How does a nanobody grip a surface crowded with positive charge? The site on Slr7025, a Synechocystis protein, mixes arginines and lysines with exposed backbone and a few nonpolar side chains, spread over helices, strands and loops. Each binding outcome here is a computed judgment of a predicted structure, and neither has been measured.

Target sequence: MNITFKFNFMSYKHYFSPKHKPEITQAITITEPAIIFRLNKTYSTNLSQQEIYDITRSDWILGHRREKAEYGFAAFKGVVLQVYRIDRWDFSGKVTDVGRQRWFFEGKVATEMQDYINGNISHYFKKGDRSPTKYLNC

Starting nanobody: QVQLVESGGGLVQSGDSLRLSCTASGRITENYLMGWYRQAPGKRRELVADIDDDGDTEYADSVKGRFTISRDNTKDTVYLQMNSLKPEDTAVYYCNAFNEDLNDEYWGKGTQVTVSS

Modelled complex:
Amino acid sequence: MNITFKFNFMSYKHYFSPKHKPEITQAITITEPAIIFRLNKTYSTNLSQQEIYDITRSDWILGHRREKAEYGFAAFKGVVLQVYRIDRWDFSGKVTDVGRQRWFFEGKVATEMQDYINGNISHYFKKGDRSPTKYLNC
Amino acid sequence: QVQLVESGGGLVQSGDSLRLSCTASGRITENYLMGWYRQAPGKRRELVADIDDDGDTEYADSVKGRFTISRDNTKDTVYLQMNSLKPEDTAVYYCNAFNEDLNDEYWGKGTQVTVSS
Repeated sequence: MNITFKFNFMSYKHYFSPKHKPEITQAITITEPAIIFRLNKTYSTNLSQQEIYDITRSDWILGHRREKAEYGFAAFKGVVLQVYRIDRWDFSGKVTDVGRQRWFFEGKVATEMQDYINGNISHYFKKGDRSPTKYLNC
Repeated sequence: QVQLVESGGGLVQSGDSLRLSCTASGRITENYLMGWYRQAPGKRRELVADIDDDGDTEYADSVKGRFTISRDNTKDTVYLQMNSLKPEDTAVYYCNAFNEDLNDEYWGKGTQVTVSS
């Protein structure tokens, strides 16, 4: 029993509890030129950091406005998973049935933006917003 | 609801110019990307040019230097000036309005441009 320093009554009870409601996350305000990418269909908790980057960066239906964003926010169910600095966009070569182009970015983890992680961004999306992407401040 | 009405298409000879216009009926809110697409017989529809509400533009490589898109927000109208037309520019040209946040998209019925050699 080498767990005495981390074994307390409340921790033990929660260890055996089958499920909990999600913790309430705090609403944040993003001030930088950015795109939020909602990964509700592609993210799972077993993805690596590289895999989260891969699903955040491609392939998106976006116009020229994409070039004004400095950061990409990966989000799942209204909560920020990671923030990337967007270095450039490239045309994927794929188009929709009506000819709209799909794009992907190259970038890296934005080390200056890590305080946004776990922030709640649900308030940026309104009823009727059907796009998985949202532009902010650009 | 928004309706887009194109005008300015026609039959011209190689080297000629045309100016297409597209006027929106109904309210266009801010953040609409306006654009021109074209579709030739047997081809997929392709982007020609688009312009955002800040006036920033994007062009297909095949039309750069020959076509110019512009926008008059006071008239809810987008224009495509097509210079140095070639037979390969022959297509139906469609006006498009797209709000990337709402995924809200409207298309005109198209206007024929035919460039004879």

Numbering is sequential along each chain, with no antibody scheme. Every edit is in the binder, and each candidate is compared with the template, the best design so far.

## E105->D

Problem: True or false: E105->D is predicted to bind less tightly than the template.

Solution: False; it is predicted to bind more tightly and becomes the template. The shorter CDR3 acid keeps its salt bridge with the target's R100. Binder D101 gains a backbone hydrogen bond to target R130 and a salt bridge with K134, so the loop may settle better.

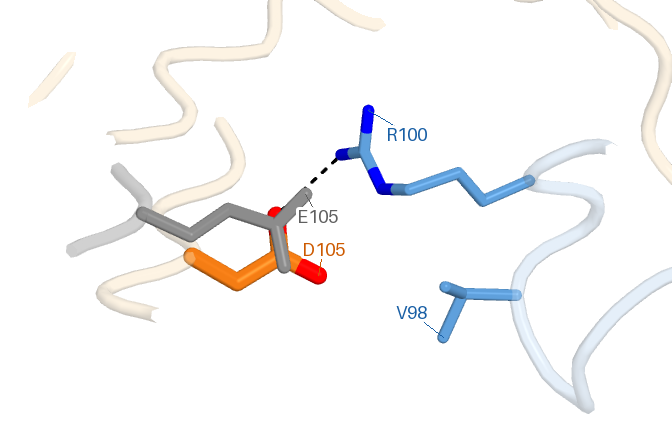
E105->D beside target V98 and R100, with the old side chain gray, the new one orange and target residues blue. The close-ups each come from a single predicted structure, whose polar contacts are dashed; the text goes by what most predictions agree on, which may be fewer bonds.

## E100->V/N103->E

Problem: Is binding enhanced by E100->V/N103->E in CDR3?

Solution: No, predicted binding is greatly diminished, and no reliable pose emerges. In the template, E100 hydrogen-bonds to the target's Y135 and G63 backbone, while N103 lies against target S131. Valine cannot make those side-chain bonds, but either edit could be responsible.

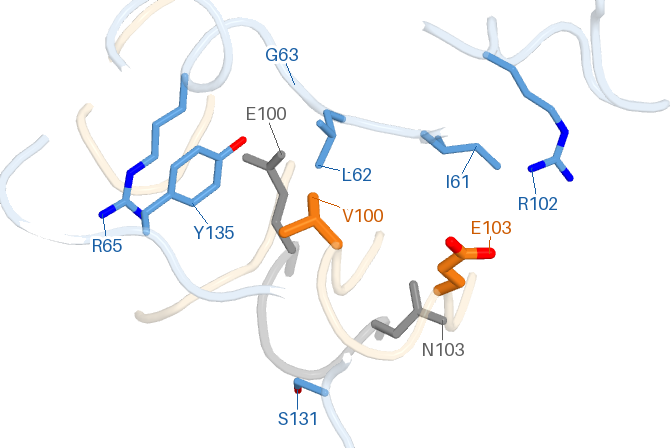
E100->V/N103->E near target G63, R65, S131 and Y135.

## D52->W/T57->A

Problem: Is binding gained or reduced with D52->W/T57->A in CDR2?

Solution: Sharply reduced, by prediction. W52 rests on the target's H64 and R65 in place of a salt bridge with K68, and binder D54 also loses K68. Position 57 only grazes target H64 either way. The bulky ring may disturb this acidic loop, though neither edit is isolated.

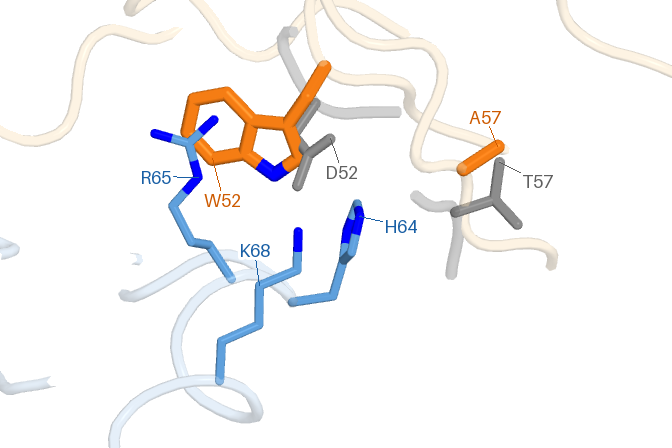
D52->W/T57->A near target H64, R65 and K68.

## D56->S/D104->V

Problem: True or false: D56->S/D104->V is expected to bind less tightly than the template.

Solution: False; predicted binding is roughly equal, and the template stays. In CDR2, S56 trades a salt bridge with target K68 for a backbone hydrogen bond to H64. In CDR3, V104 gives up the bridge to target R130. Binder D52 loses K68 too, but new contacts from binder L33 and D50 to H64 may compensate.

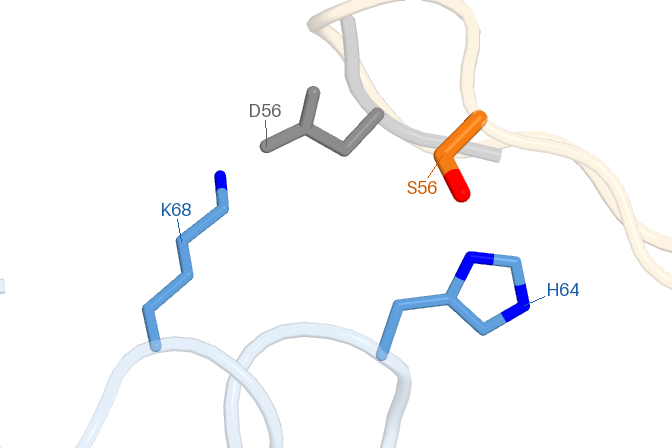
D56->S beside target H64 and K68.

## D52->T

Problem: Is binding enhanced by D52->T?

Solution: No, it is predicted to diminish. Threonine drops the salt bridge with target K68 and just brushes H64, while binder D101 loses target K134. Since the previous candidate tolerates losing D52's bridge, the acid may matter more for its general fit beside this basic helix than for one pairing.

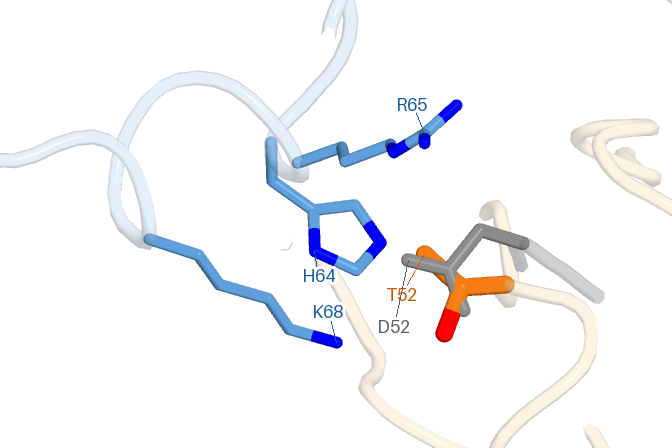
D52->T near target H64, R65 and K68.

## D101->Y

Problem: Is binding gained or reduced with D101->Y in CDR3?

Solution: Heavily reduced in the prediction, which finds no dependable pose. D101 bonds backbone to backbone with the target's R130 and S131 and forms a salt bridge with K134. Tyrosine removes that charge, but without a pose the cause remains unclear.

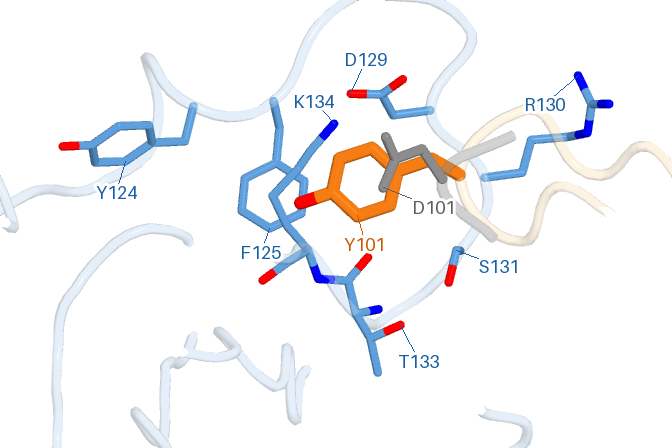
D101->Y laid onto the earlier design's pose, near target R130, S131 and K134.

## F98->Q

Problem: True or false: F98->Q is predicted to bind less tightly than the template.

Solution: True, far less tightly, with no trustworthy pose modelled. F98 in CDR3 packs against the target's I61 and R100. A flat, nonpolar ring suits both isoleucine and the arginine side chain, and flexible, polar glutamine probably cannot replace that surface.

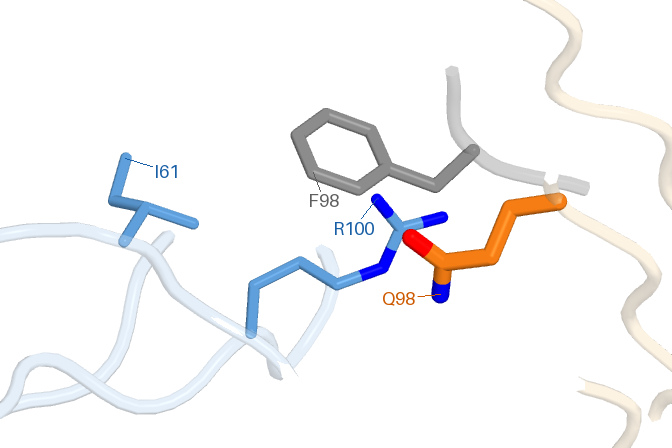
F98->Q beside target I61 and R100.

## E58->S/D105->A

Problem: Is binding enhanced by E58->S/D105->A?

Solution: No, computed binding drops steeply and the pose becomes uncertain. E58 in CDR2 pairs with target R66, and D105 in CDR3 with target R100. Removing both charges plausibly loosens separate anchors, although their shares of the loss are unknown.

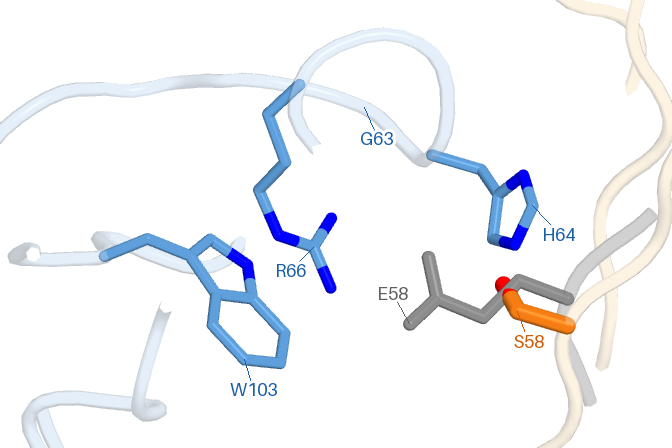
E58->S near target H64, R66 and W103.

## E30->K/D54->N

Problem: Is binding gained or reduced with E30->K/D54->N?

Solution: Gained, by prediction, and this becomes the template. Position 30 in CDR1 has no lasting target contact before or after. In CDR2, N54 gives up the salt bridge with target K68 and only skims R65 and C138, and binder D52 loses K68 as well. Binder D101 now sits near the target's like-charged D129. These contacts do not explain the gain.

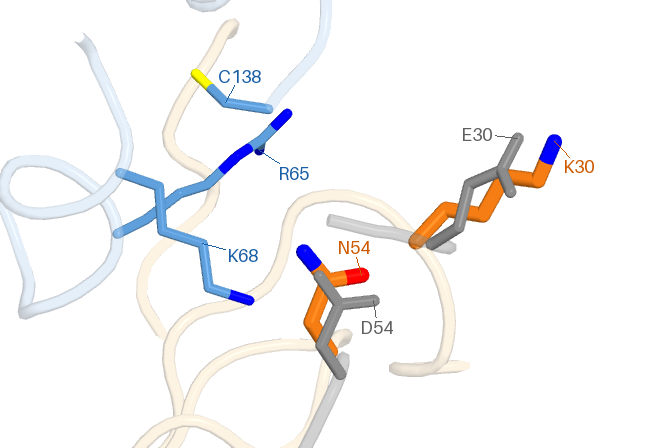
D54->N and E30->K, with target R65, K68 and C138.

## N96->E/D104->W

Problem: True or false: N96->E/D104->W in CDR3 is expected to bind less tightly than the template.

Solution: True, predicted binding is weaker. E96 turns a hydrogen bond with target R100 into a salt bridge, but W104 abandons target R130 and finds no stable partner. Binder E100 and D101 lose backbone bonds to target S131 and R130, respectively. Poorer seating of the loop may outweigh the new charge pair.

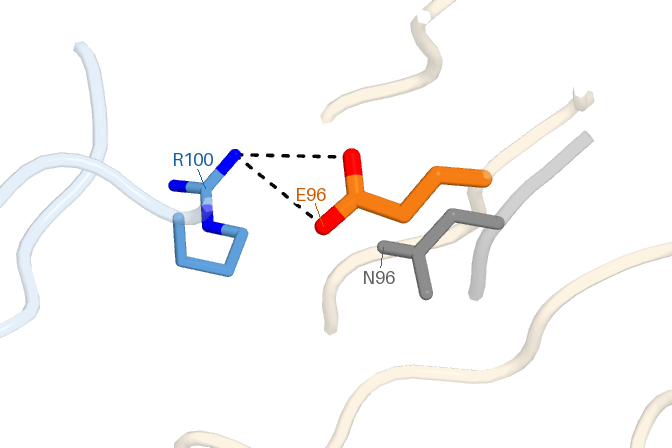
N96->E beside target R100.

## N103->Y

Problem: Is binding enhanced by N103->Y?

Solution: Yes, predicted binding is enhanced, making this the template. N103 packs against target S131; Y103 keeps that contact, extends onto P132 and adds a backbone hydrogen bond to R130. Aromatic rings sit well against proline, which probably helps hold CDR3 along this target loop.

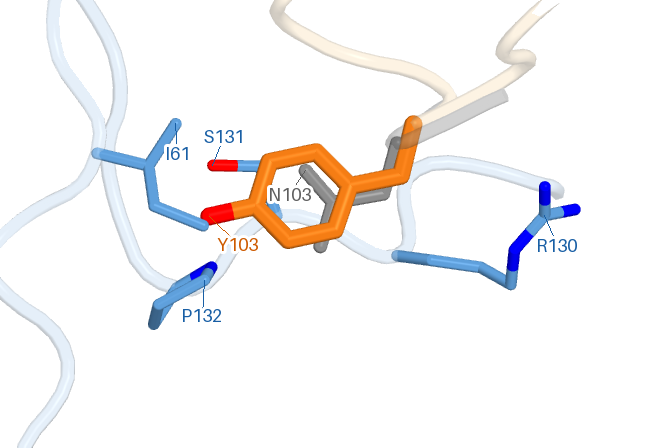
N103->Y near target R130, S131 and P132.

## Y103->K

Problem: Is binding gained or reduced with Y103->K?

Solution: Greatly reduced, as modelled, so tyrosine stays. Lysine lies against target R130 and S131 but loses P132 and the backbone bond, and binder L102 leaves target G128. The missing ring and a positive charge beside arginine probably both hurt.

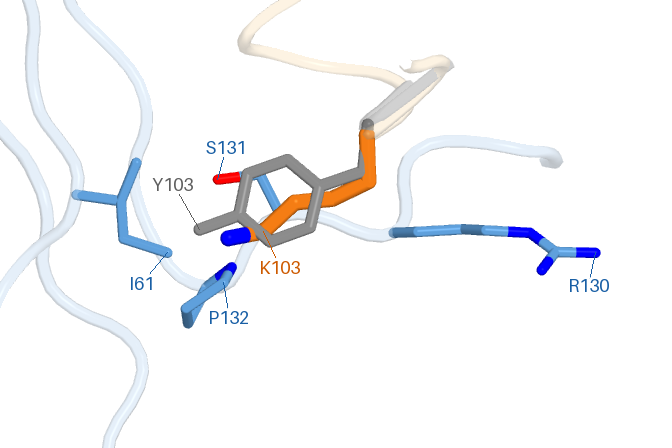
Y103->K near target R130, S131 and P132.

## N96->W

Problem: True or false: N96->W is predicted to bind less tightly than the template.

Solution: False; computed binding is about equal, and N96 is kept. Tryptophan exchanges the hydrogen bond to target R100 for packing on I61, while binder Y37 loses its hydrogen bond to R100 and F98 its packing there. New contacts seem to offset the lost ones.

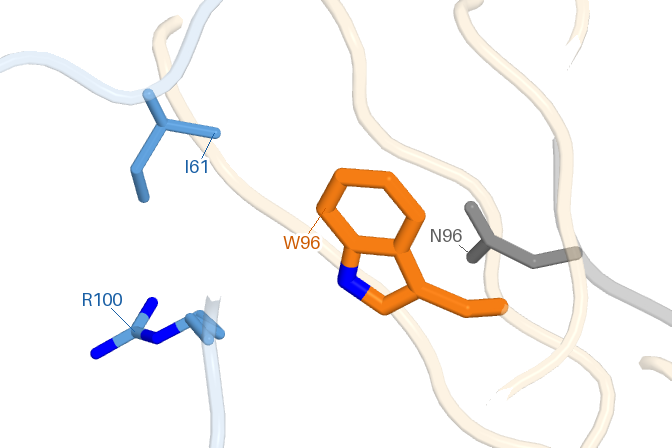
N96->W beside target I61 and R100.

## D56->E/F98->Y

Problem: Is binding enhanced by D56->E/F98->Y?

Solution: No, it is predicted to be much diminished. E56 retains the salt bridge with target K68 and adds packing on H64, and Y98 still covers target I61 and R100. The contacts offer no explanation, and the damage cannot be assigned to either conservative edit.

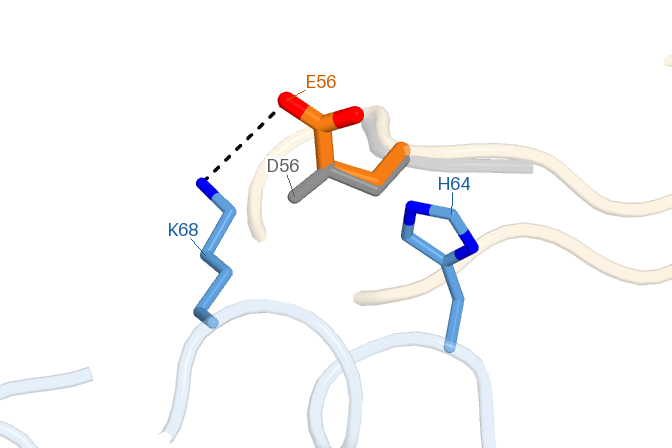
D56->E beside target H64 and K68.

## D101->Y/L102->T

Problem: Is binding gained or reduced with D101->Y/L102->T in CDR3?

Solution: Gained in the prediction, and both edits enter the template. Y101 keeps the backbone bonds to target R130 and S131, and replaces the K134 salt bridge with packing across K134 and Y135. T102 leaves target G128 but keeps its backbone bond to R130. Binder D52 and D53 gain salt bridges with target R65.

D101->Y alone fared badly on an earlier template, so its effect appears to depend on context. Either T102 or the intervening edits, including neighboring Y103, could make the difference.

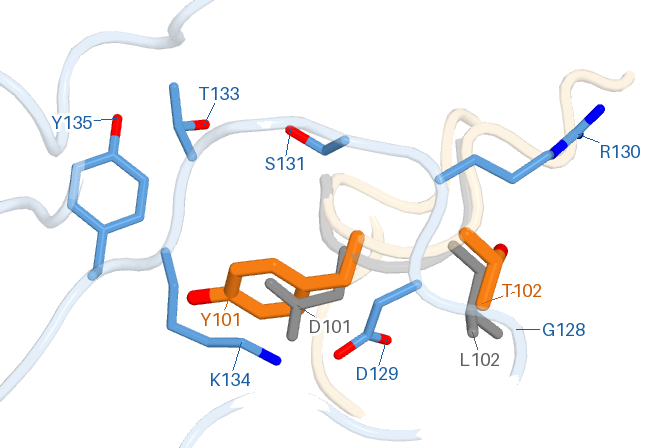
D101->Y/L102->T near target G128, R130, S131, K134 and Y135.

## E100->I

Problem: True or false: E100->I is expected to bind less tightly than the template.

Solution: True, predicted binding is far weaker, with no convincing pose. E100 now makes only glancing contact with the target's G63, R65, S131 and Y135, so direct bonds hardly explain this. Together with the earlier valine candidate, it suggests that a branched, nonpolar side chain suits this polar spot or the loop's shape poorly.

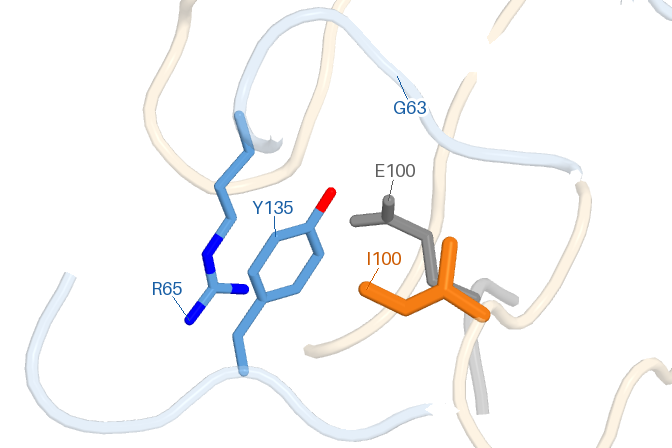
E100->I near target G63, R65 and Y135.

## What this target wants

The best design carries E30->K/D54->N/D101->Y/L102->T/N103->Y/E105->D. It is predicted to bind far better than the start, with a confidently modelled interface.

Final nanobody: QVQLVESGGGLVQSGDSLRLSCTASGRITKNYLMGWYRQAPGKRRELVADIDDNGDTEYADSVKGRFTISRDNTKDTVYLQMNSLKPEDTAVYYCNAFNEYTYDDYWGKGTQVTVSS

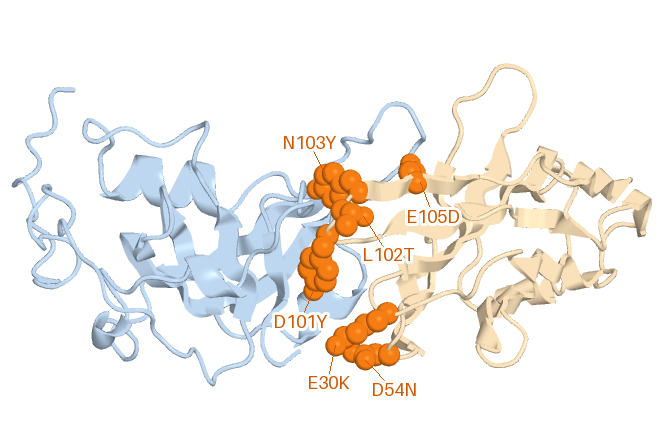
The final complex, with the target pale blue, the binder pale orange and side chains that differ from the start as orange spheres.

The predictions favor a CDR3 whose backbone at 101 to 103 hydrogen-bonds along the target's R130 and S131. Tyrosine at binder 103 covers target P132, and tyrosine at 101, in the final context with T102, covers K134 and Y135. Binder F98 packs on target I61 and R100, with D105 supplying a short acid for that arginine. Framework Y37, R45, L47 and W107 rest against the target's V98 to Q101 loop, though none was varied.

They also favor an acidic CDR2, with D52 and D53 facing target R65, D56 facing K68 and E58 facing R66. Yet more salt bridges are not always better: the acid at binder 54 goes in an improved candidate, those at 56 and 104 go together with little change, and one added at 96 comes in a weaker candidate.

The predictions argue against glutamine at binder 98, branched nonpolar residues at 100, lysine at 103, replacing D52, removing the acids at 58 and 105 together, and pairing E56 with Y98.